Biochemist: The target is a polyketide cyclase from Actinomycetota, possibly just one domain of it: MIELQESREIACPAARVWAVVADYGQDPRWREGVETMVPSPEGIVGVGTTTAEVMRFAGRTYRNGGEVVRVEPGRSFGWRTTSGIDAEGGRLVEPLGADRCRFTFQVRVTPRATSERLLEPVLRWLLRRSIRADLRRLAALCGS

The starting design is a 63-residue minibinder: SREEEAEAFLRRFRREHPELAREMYAPFVEGMKRLFGDGFSEEEYRRLFARFLSESIPLALLR

Structure prediction before any mutation:
């Protein structure tokens, strides 16, 4: 099992970051490789919001389903996959002042392939790098 | 074949994400050496890397 938590301070109000990260329809704007992401219902997540994600990477198409399982409005939500890769996680926004906040991305991935299990440290490194890159794009999108 | 598919994936991955491919290769080789020692040729490392990527990249993209 790979478990990661990555954070970034963003020079904008927490509400602005929440409006982006809690609206899955905006994911293609900051998450690399997401071709489409369709939440049902559309808009800001609630408990039971489902997602249909299509990712394209290196000529392959990946389809993942998910469900939002907890929400603290304006602050955090938790999700789990319902199809595709086996993962769960959360997105959290913490105010640090009127014009600053900290966004935290949490993920727990259960590798199933033998090679993935044997090379877990490499997968962790790759996942951490990917998440940090997405957080840089999110910060650029939201504020600076 | 599965090997041919993995090689095609690696070629496209390198073309579309050259910086990521370069950054991942060294950690991959170091991980393999830690687990199995220095028993592989450069061509063998490349083939194993192709297989590893083709099976594992979805994990790095999901969230």
């Amino acid at each position: 099992m790979i478990e990661l938590q990555e954070s970034r301070e963003i020079a904008c109000p927490a509400a602005r970051v929440w409006a982006v990260v809690a609206d899955y329809g905006q994911d293609p704007r900051w998450r690399e490789g997401v071709e489409t992401m369709v939440p049902s219902p559309e808009g800001i997540v609630g408990v039971g919001t489902t997602t249909a994600e299509v990712m394209r990477f290196a000529g392959r198409t990946y389809r993942n389903g998910g469900e939002v399982v907890r929400v603290e409005p304006g602050r955090s939500f938790g999700w789990r996959t319902t199809s595709g890769i086996d993962a769960e996680g959360g997105r959290l926004v913490e105010p640090l002042g009127a014009d600053r906040c900290r966004f935290t991305f949490q993920v727990r991935v259960t590798p199933r392939a033998t090679s993935e299990r044997l090379l877990e440290p490499v997968l962790r490194w790759l996942l951490r790098r990917s998440i940090r890159a997405d957080l840089r794009r999110l910060a650029a999108l939201c504020g600076s | 074949s599965r090997e041919e598919e993995a090689e095609a994936f690696l070629r496209r991955f390198r073309r579309e994400h050259p910086e990521l491919a370069r950054e991942m290769y060294a950690p991959f080789v170091e991980g393999m050496k830690r687990l199995f020692g220095d028993g592989f040729s450069e061509e063998e490392y490349r083939r194993l890397f192709a297989r590893f990527l083709s099976e594992s990249i979805p994990l790095a993209l999901l969230r």

How does it sit?

Structural biologist: These structures and binding outcomes are all computed, with nothing measured at the bench. The binder's first helix rests against target Phe57, Ala58 and Arg60. Its second lies along the target helix bearing Leu119, Trp125 and Leu126. Its third touches both regions, and the tail reaches strand residues, including target Trp79 and Phe105.

Biochemist: What's the binding verdict on L59D with L62F?

Structural biologist: Unfavorable: weaker predicted binding, so we keep the start. Binder Leu59 nestles among target Ile85, Val109, Glu116 and Leu123, and binder Leu62 also touches that isoleucine. Putting a carboxylate into greasy surroundings beside a glutamate is probably costly, but the candidate can't be placed reliably, and neither swap is isolated.

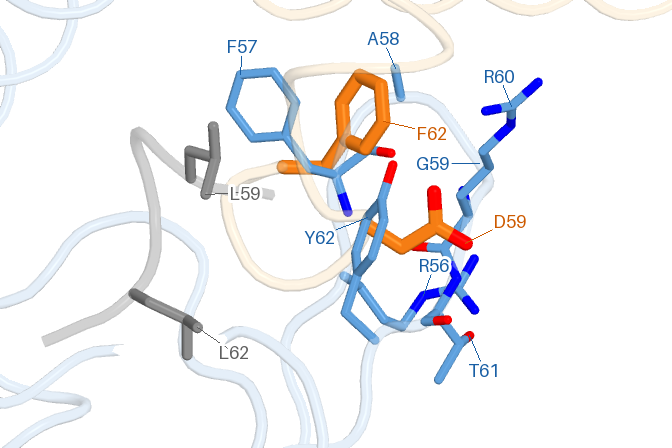
L59D and L62F laid onto the earlier pose, with old side chains gray, new ones orange and target residues Arg56 through Tyr62 blue. The close-ups each come from a single predicted structure, whose polar contacts are dashed; a bond that most other predictions lack is treated as absent in the text.

Biochemist: Does the S56T candidate lose affinity?

Structural biologist: No, predicted affinity is about preserved, though the swap isn't adopted. Binder Ser56, in the third helix, only grazes target Glu116 and Leu123. The pose with threonine is uncertain, so I can't say what its extra methyl does.

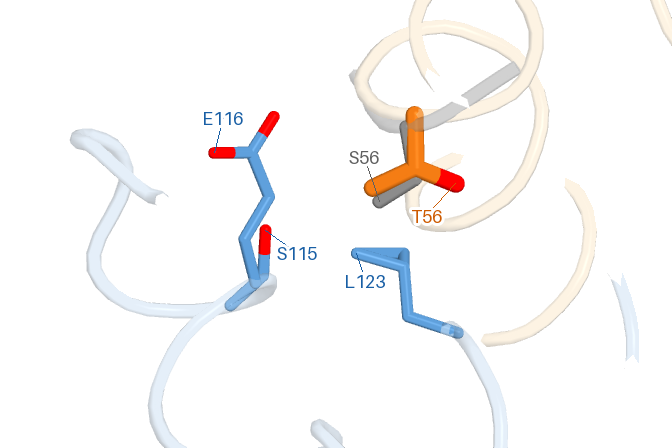
S56T with target Ser115, Glu116 and Leu123.

Biochemist: Is G31Q an upgrade?

Structural biologist: Yes, a large predicted upgrade, and it becomes the working design. Binder Gly31, in the second helix, hardly reaches target Leu119 and Val122. Glutamine lies against both, adds target Pro121, and hydrogen-bonds to the backbone of target Leu118. A few contacts elsewhere drop away, but filling that gap with a chain anchored by its amide seems to outweigh them.

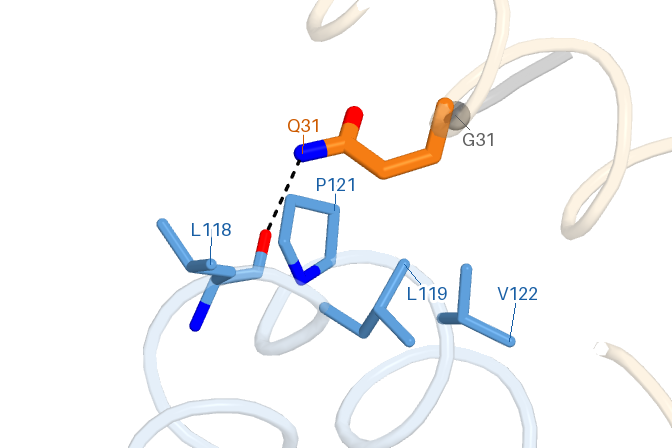
G31Q with target Leu118, Leu119, Pro121 and Val122.

Biochemist: Does E16R outperform the working design at binding?

Structural biologist: No, it's predicted to underperform. Binder Glu16, in the first helix, hydrogen-bonds to the backbone of target Ala58, whereas arginine finds no lasting partner. Extra positive charge may also be unwelcome near target Arg56 and Arg60. The glutamate stays.

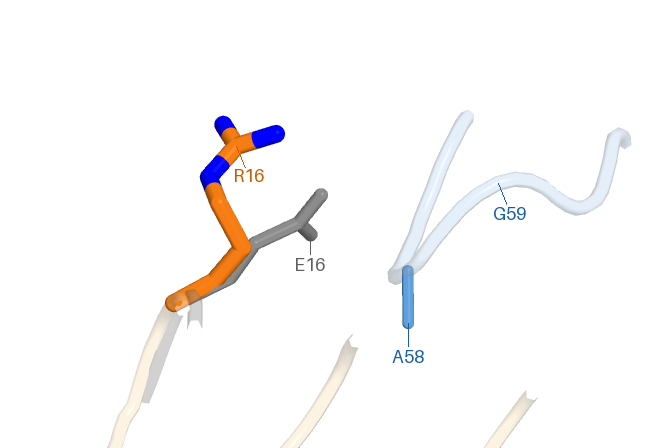
E16R with target Ala58 and Gly59.

Biochemist: What's the verdict on F52I?

Structural biologist: Unfavorable, with weaker binding expected. From the third helix, binder Phe52 spans target Leu119, Val122 and Leu123, while isoleucine reaches only the first. Binder Ser56 picks up target Leu123, but apparently can't replace the broad ring, which we keep.

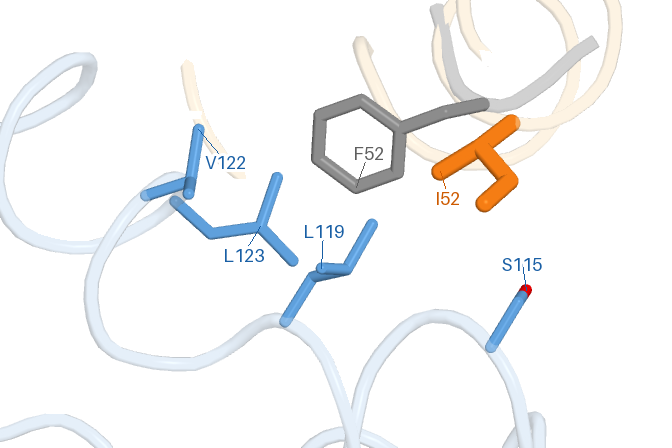
F52I with target Ser115, Leu119, Val122 and Leu123.

Biochemist: Does F13Y cost affinity?

Structural biologist: Yes, computed affinity falls, so phenylalanine remains. Binder Phe13, in the first helix, presses against target Phe57. Tyrosine merely brushes it, and binder Ile57 loses its contact with that ring too. The added hydroxyl probably fits poorly in this nonpolar cluster.

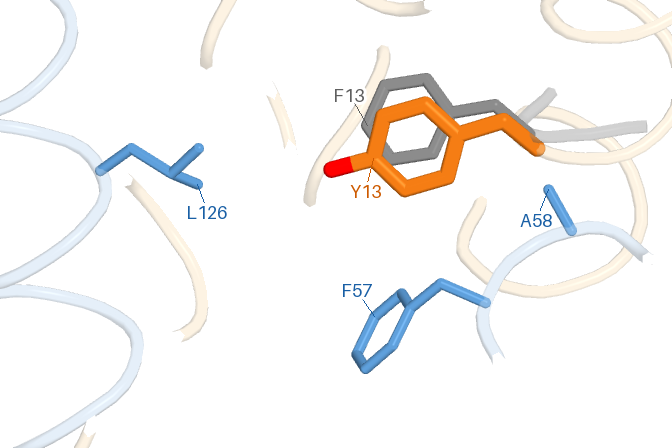
F13Y with target Phe57, Ala58 and Leu126.

Biochemist: Is L20F an upgrade?

Structural biologist: No, a predicted downgrade. Binder Leu20, in the second helix, fits against target Trp125, Leu126 and Arg129. Phenylalanine gives up the tryptophan, while binder Met24 loses target Val122 and binder Ile57 loses target Phe57. The bulkier ring may push its neighbors out of place. Leucine stays.

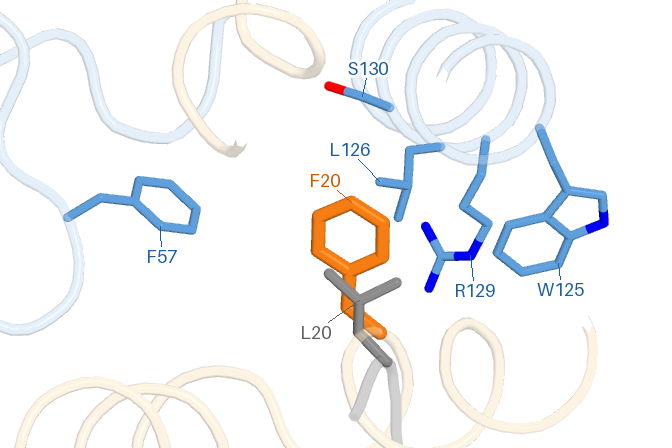
L20F with target Phe57, Trp125, Leu126 and Arg129.

Biochemist: Does the A60G candidate outperform the working design?

Structural biologist: Yes, it does in the prediction, and we carry it forward. Binder Ala60, ending the third helix, touches target Leu126. Glycine instead makes a backbone-to-backbone hydrogen bond with target Leu127. Hydrogen bonds also appear from binder Ser54 to target Arg60 and binder Ser56 to target Glu116. Losing the methyl plausibly lets this stretch settle closer.

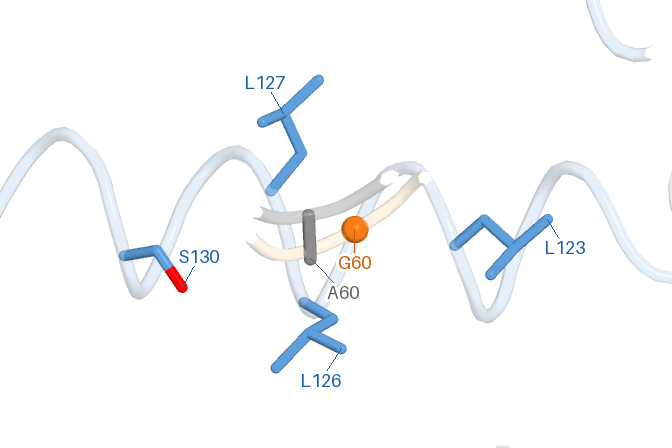
A60G with target Leu123, Leu126, Leu127 and Ser130.

Biochemist: What's the binding verdict on R63E?

Structural biologist: Strongly unfavorable: far weaker predicted binding. The binder's terminal Arg63, although near target Arg31, forms a salt bridge with target Asp134 and touches target Phe105. Glutamate trades those for target Met37, Trp79 and Arg91, and lands near target Glu53, where repulsion is likely. The binder serines' new hydrogen bonds vanish too. We keep arginine.

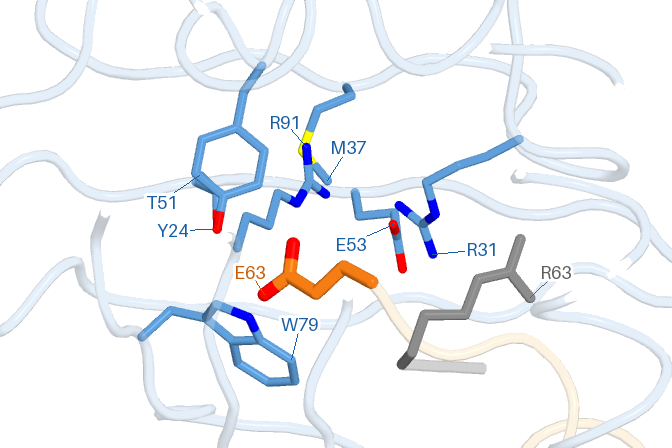
R63E with target Arg31, Met37, Glu53, Trp79 and Arg91.

Biochemist: Does the S54E candidate lose affinity?

Structural biologist: Yes, a loss is predicted, so serine stays. Binder Ser54, in the third helix, hydrogen-bonds to target Arg60 through both backbone and side chain. Glutamate substitutes packing and a salt bridge, while binder Gly60 switches from target Leu127 to Ser130. The charge pair may be worth less than the close fit serine allows.

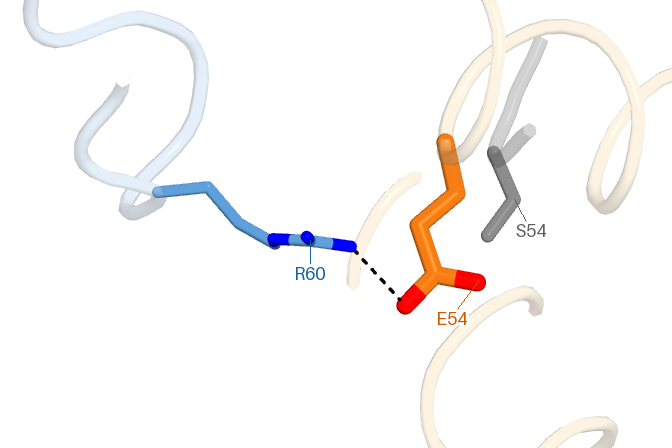
S54E with target Arg60.

Biochemist: Is P58G an upgrade?

Structural biologist: Yes, a computed upgrade, and it joins the working design. Binder Pro58, in the third helix, leans on target Tyr62 and Ile85, while glycine just skims the tyrosine. Binder Ser56 shifts from target Glu116 to Ser115. Those contacts don't explain the gain; relief from proline's backbone constraint might.

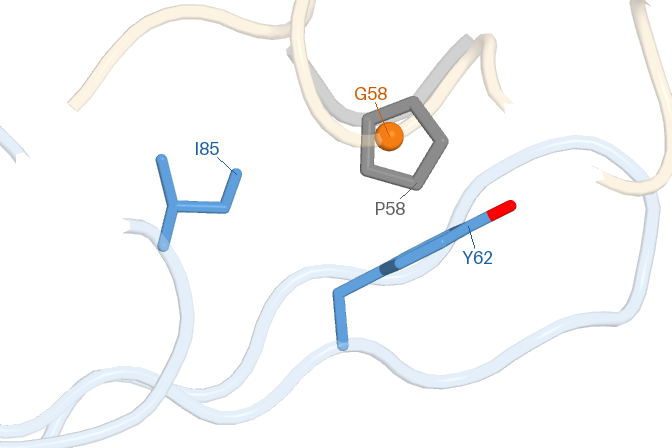
P58G with target Tyr62 and Ile85.

Biochemist: Does I57D outperform the working design?

Structural biologist: No, it's expected to underperform. Binder Ile57, in the third helix, bridges target Phe57 and Leu126. Aspartate abandons both and, despite a backbone hydrogen bond to target Glu116, brings like charges together there. This spot appears to need a hydrophobic side chain, and isoleucine remains.

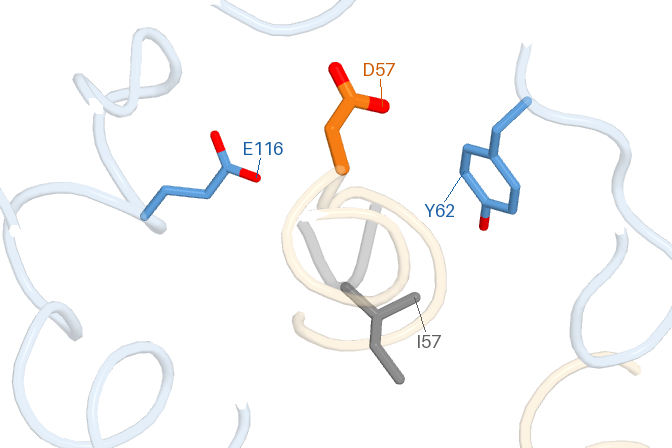
I57D with target Tyr62 and Glu116, the old binder laid onto the new pose.

Biochemist: What's the verdict on H17F?

Structural biologist: Unfavorable: modelled binding weakens, and histidine is retained. Binder His17, in the loop after the first helix, touches target Phe57, as does its replacement. But binder Phe9, Phe13 and Ile57 all lose that ring, suggesting that the newcomer disrupts a shared grip.

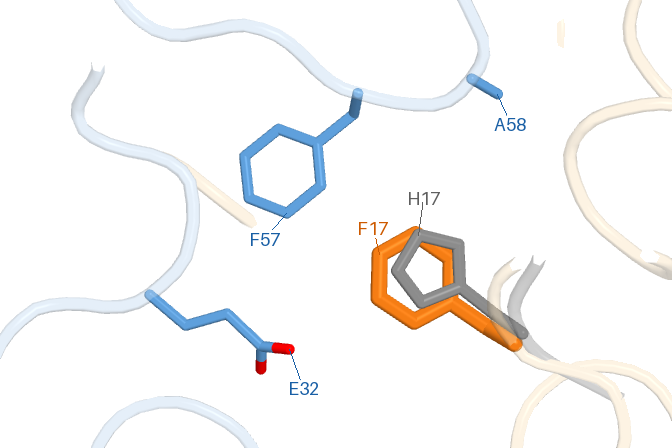
H17F with target Glu32, Phe57 and Ala58.

Biochemist: Does G58L cost affinity?

Structural biologist: No, predicted affinity is roughly preserved, and the working design keeps glycine. Binder Gly58 scarcely meets target Tyr62, whereas leucine settles against both Tyr62 and Ile85 on the target. Since such different residues perform alike, the earlier gain probably comes from removing proline rather than from being small.

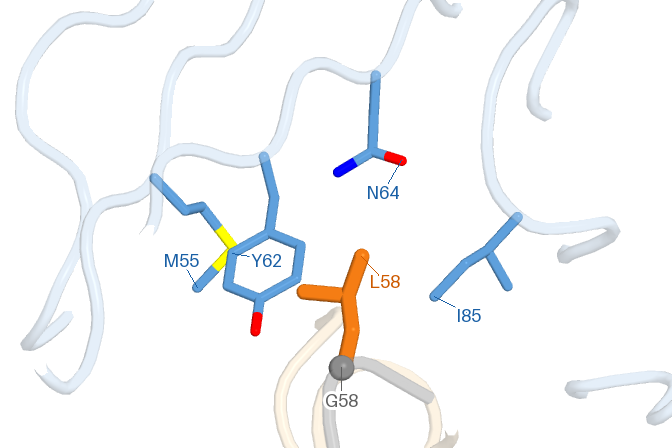
G58L with target Met55, Tyr62, Asn64 and Ile85.

Biochemist: Is R11E with L53A an upgrade?

Structural biologist: Yes, a predicted upgrade, and both swaps are kept. Binder positions 11 and 53, in the first and third helices, have no consistent target contact before or after. Binder Ser56 returns from target Ser115 to Glu116, but that hardly explains it. The effect may be indirect, through charge or helix packing, and neither swap can claim it alone.

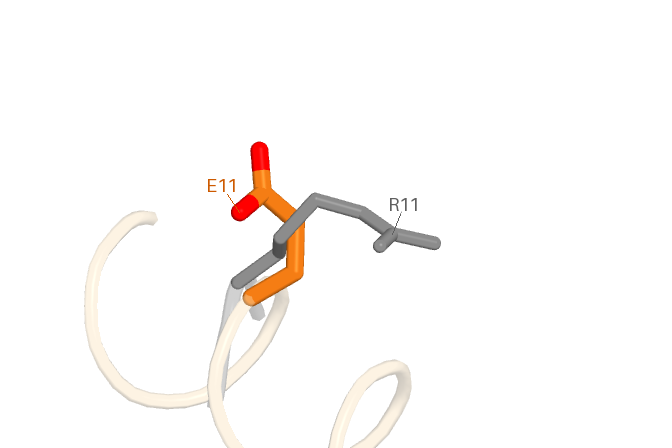
R11E, with no target residue close enough to be drawn.

Biochemist: Does R63Q outperform the working design?

Structural biologist: No, they're predicted to perform alike, so arginine stays. Binder Arg63 now hydrogen-bonds to target Thr51 and touches target Trp79, still near target Arg31. Glutamine rests against target Arg31 and Phe105 and hydrogen-bonds to target Asp134. Taken with R63E, this suggests that positive charge is optional here and negative charge harmful.

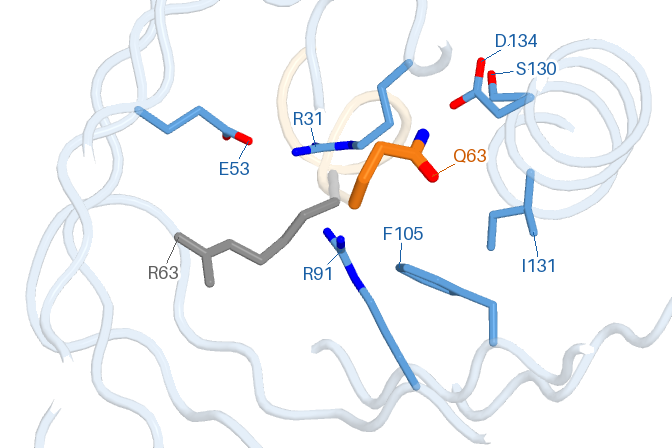
R63Q with target Arg31, Glu53, Phe105 and Asp134.

Biochemist: Which design comes out best overall?

Structural biologist: The one carrying R11E, G31Q, L53A, P58G and A60G. It's predicted to bind far better than the start, with a confidently modelled interface.

Its sequence is: SREEEAEAFLERFRREHPELAREMYAPFVEQMKRLFGDGFSEEEYRRLFARFASESIGLGLLR

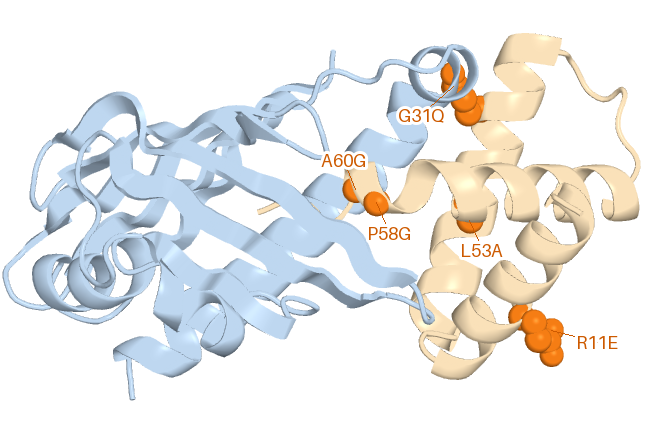
The final complex, with the target pale blue, the binder pale orange and side chains that differ from the start as orange spheres.

Biochemist: So what does this target want from a binder?

Structural biologist: The predictions favor closely fitted, mostly hydrophobic packing around target Phe57 and along the target helix from Leu119 to Leu126. On the binder, that means rings at Phe13 and Phe52, histidine at 17, and aliphatic chains at Leu20, Ile57 and probably Leu59. They also favor well-placed hydrogen bonders, with binder Gln31 reaching the target backbone, Ser54 meeting target Arg60, and glutamate over arginine at 16.

Near the binder's tail, they prefer glycine at 60, glycine or leucine over proline at 58, and arginine or glutamine at 63. Binder Glu11 and Ala53 are supported only as a pair. They disfavor the bulkier aromatics tried at binder positions 13, 17 and 20, and acidic side chains at 54, 57, probably 59 and especially 63.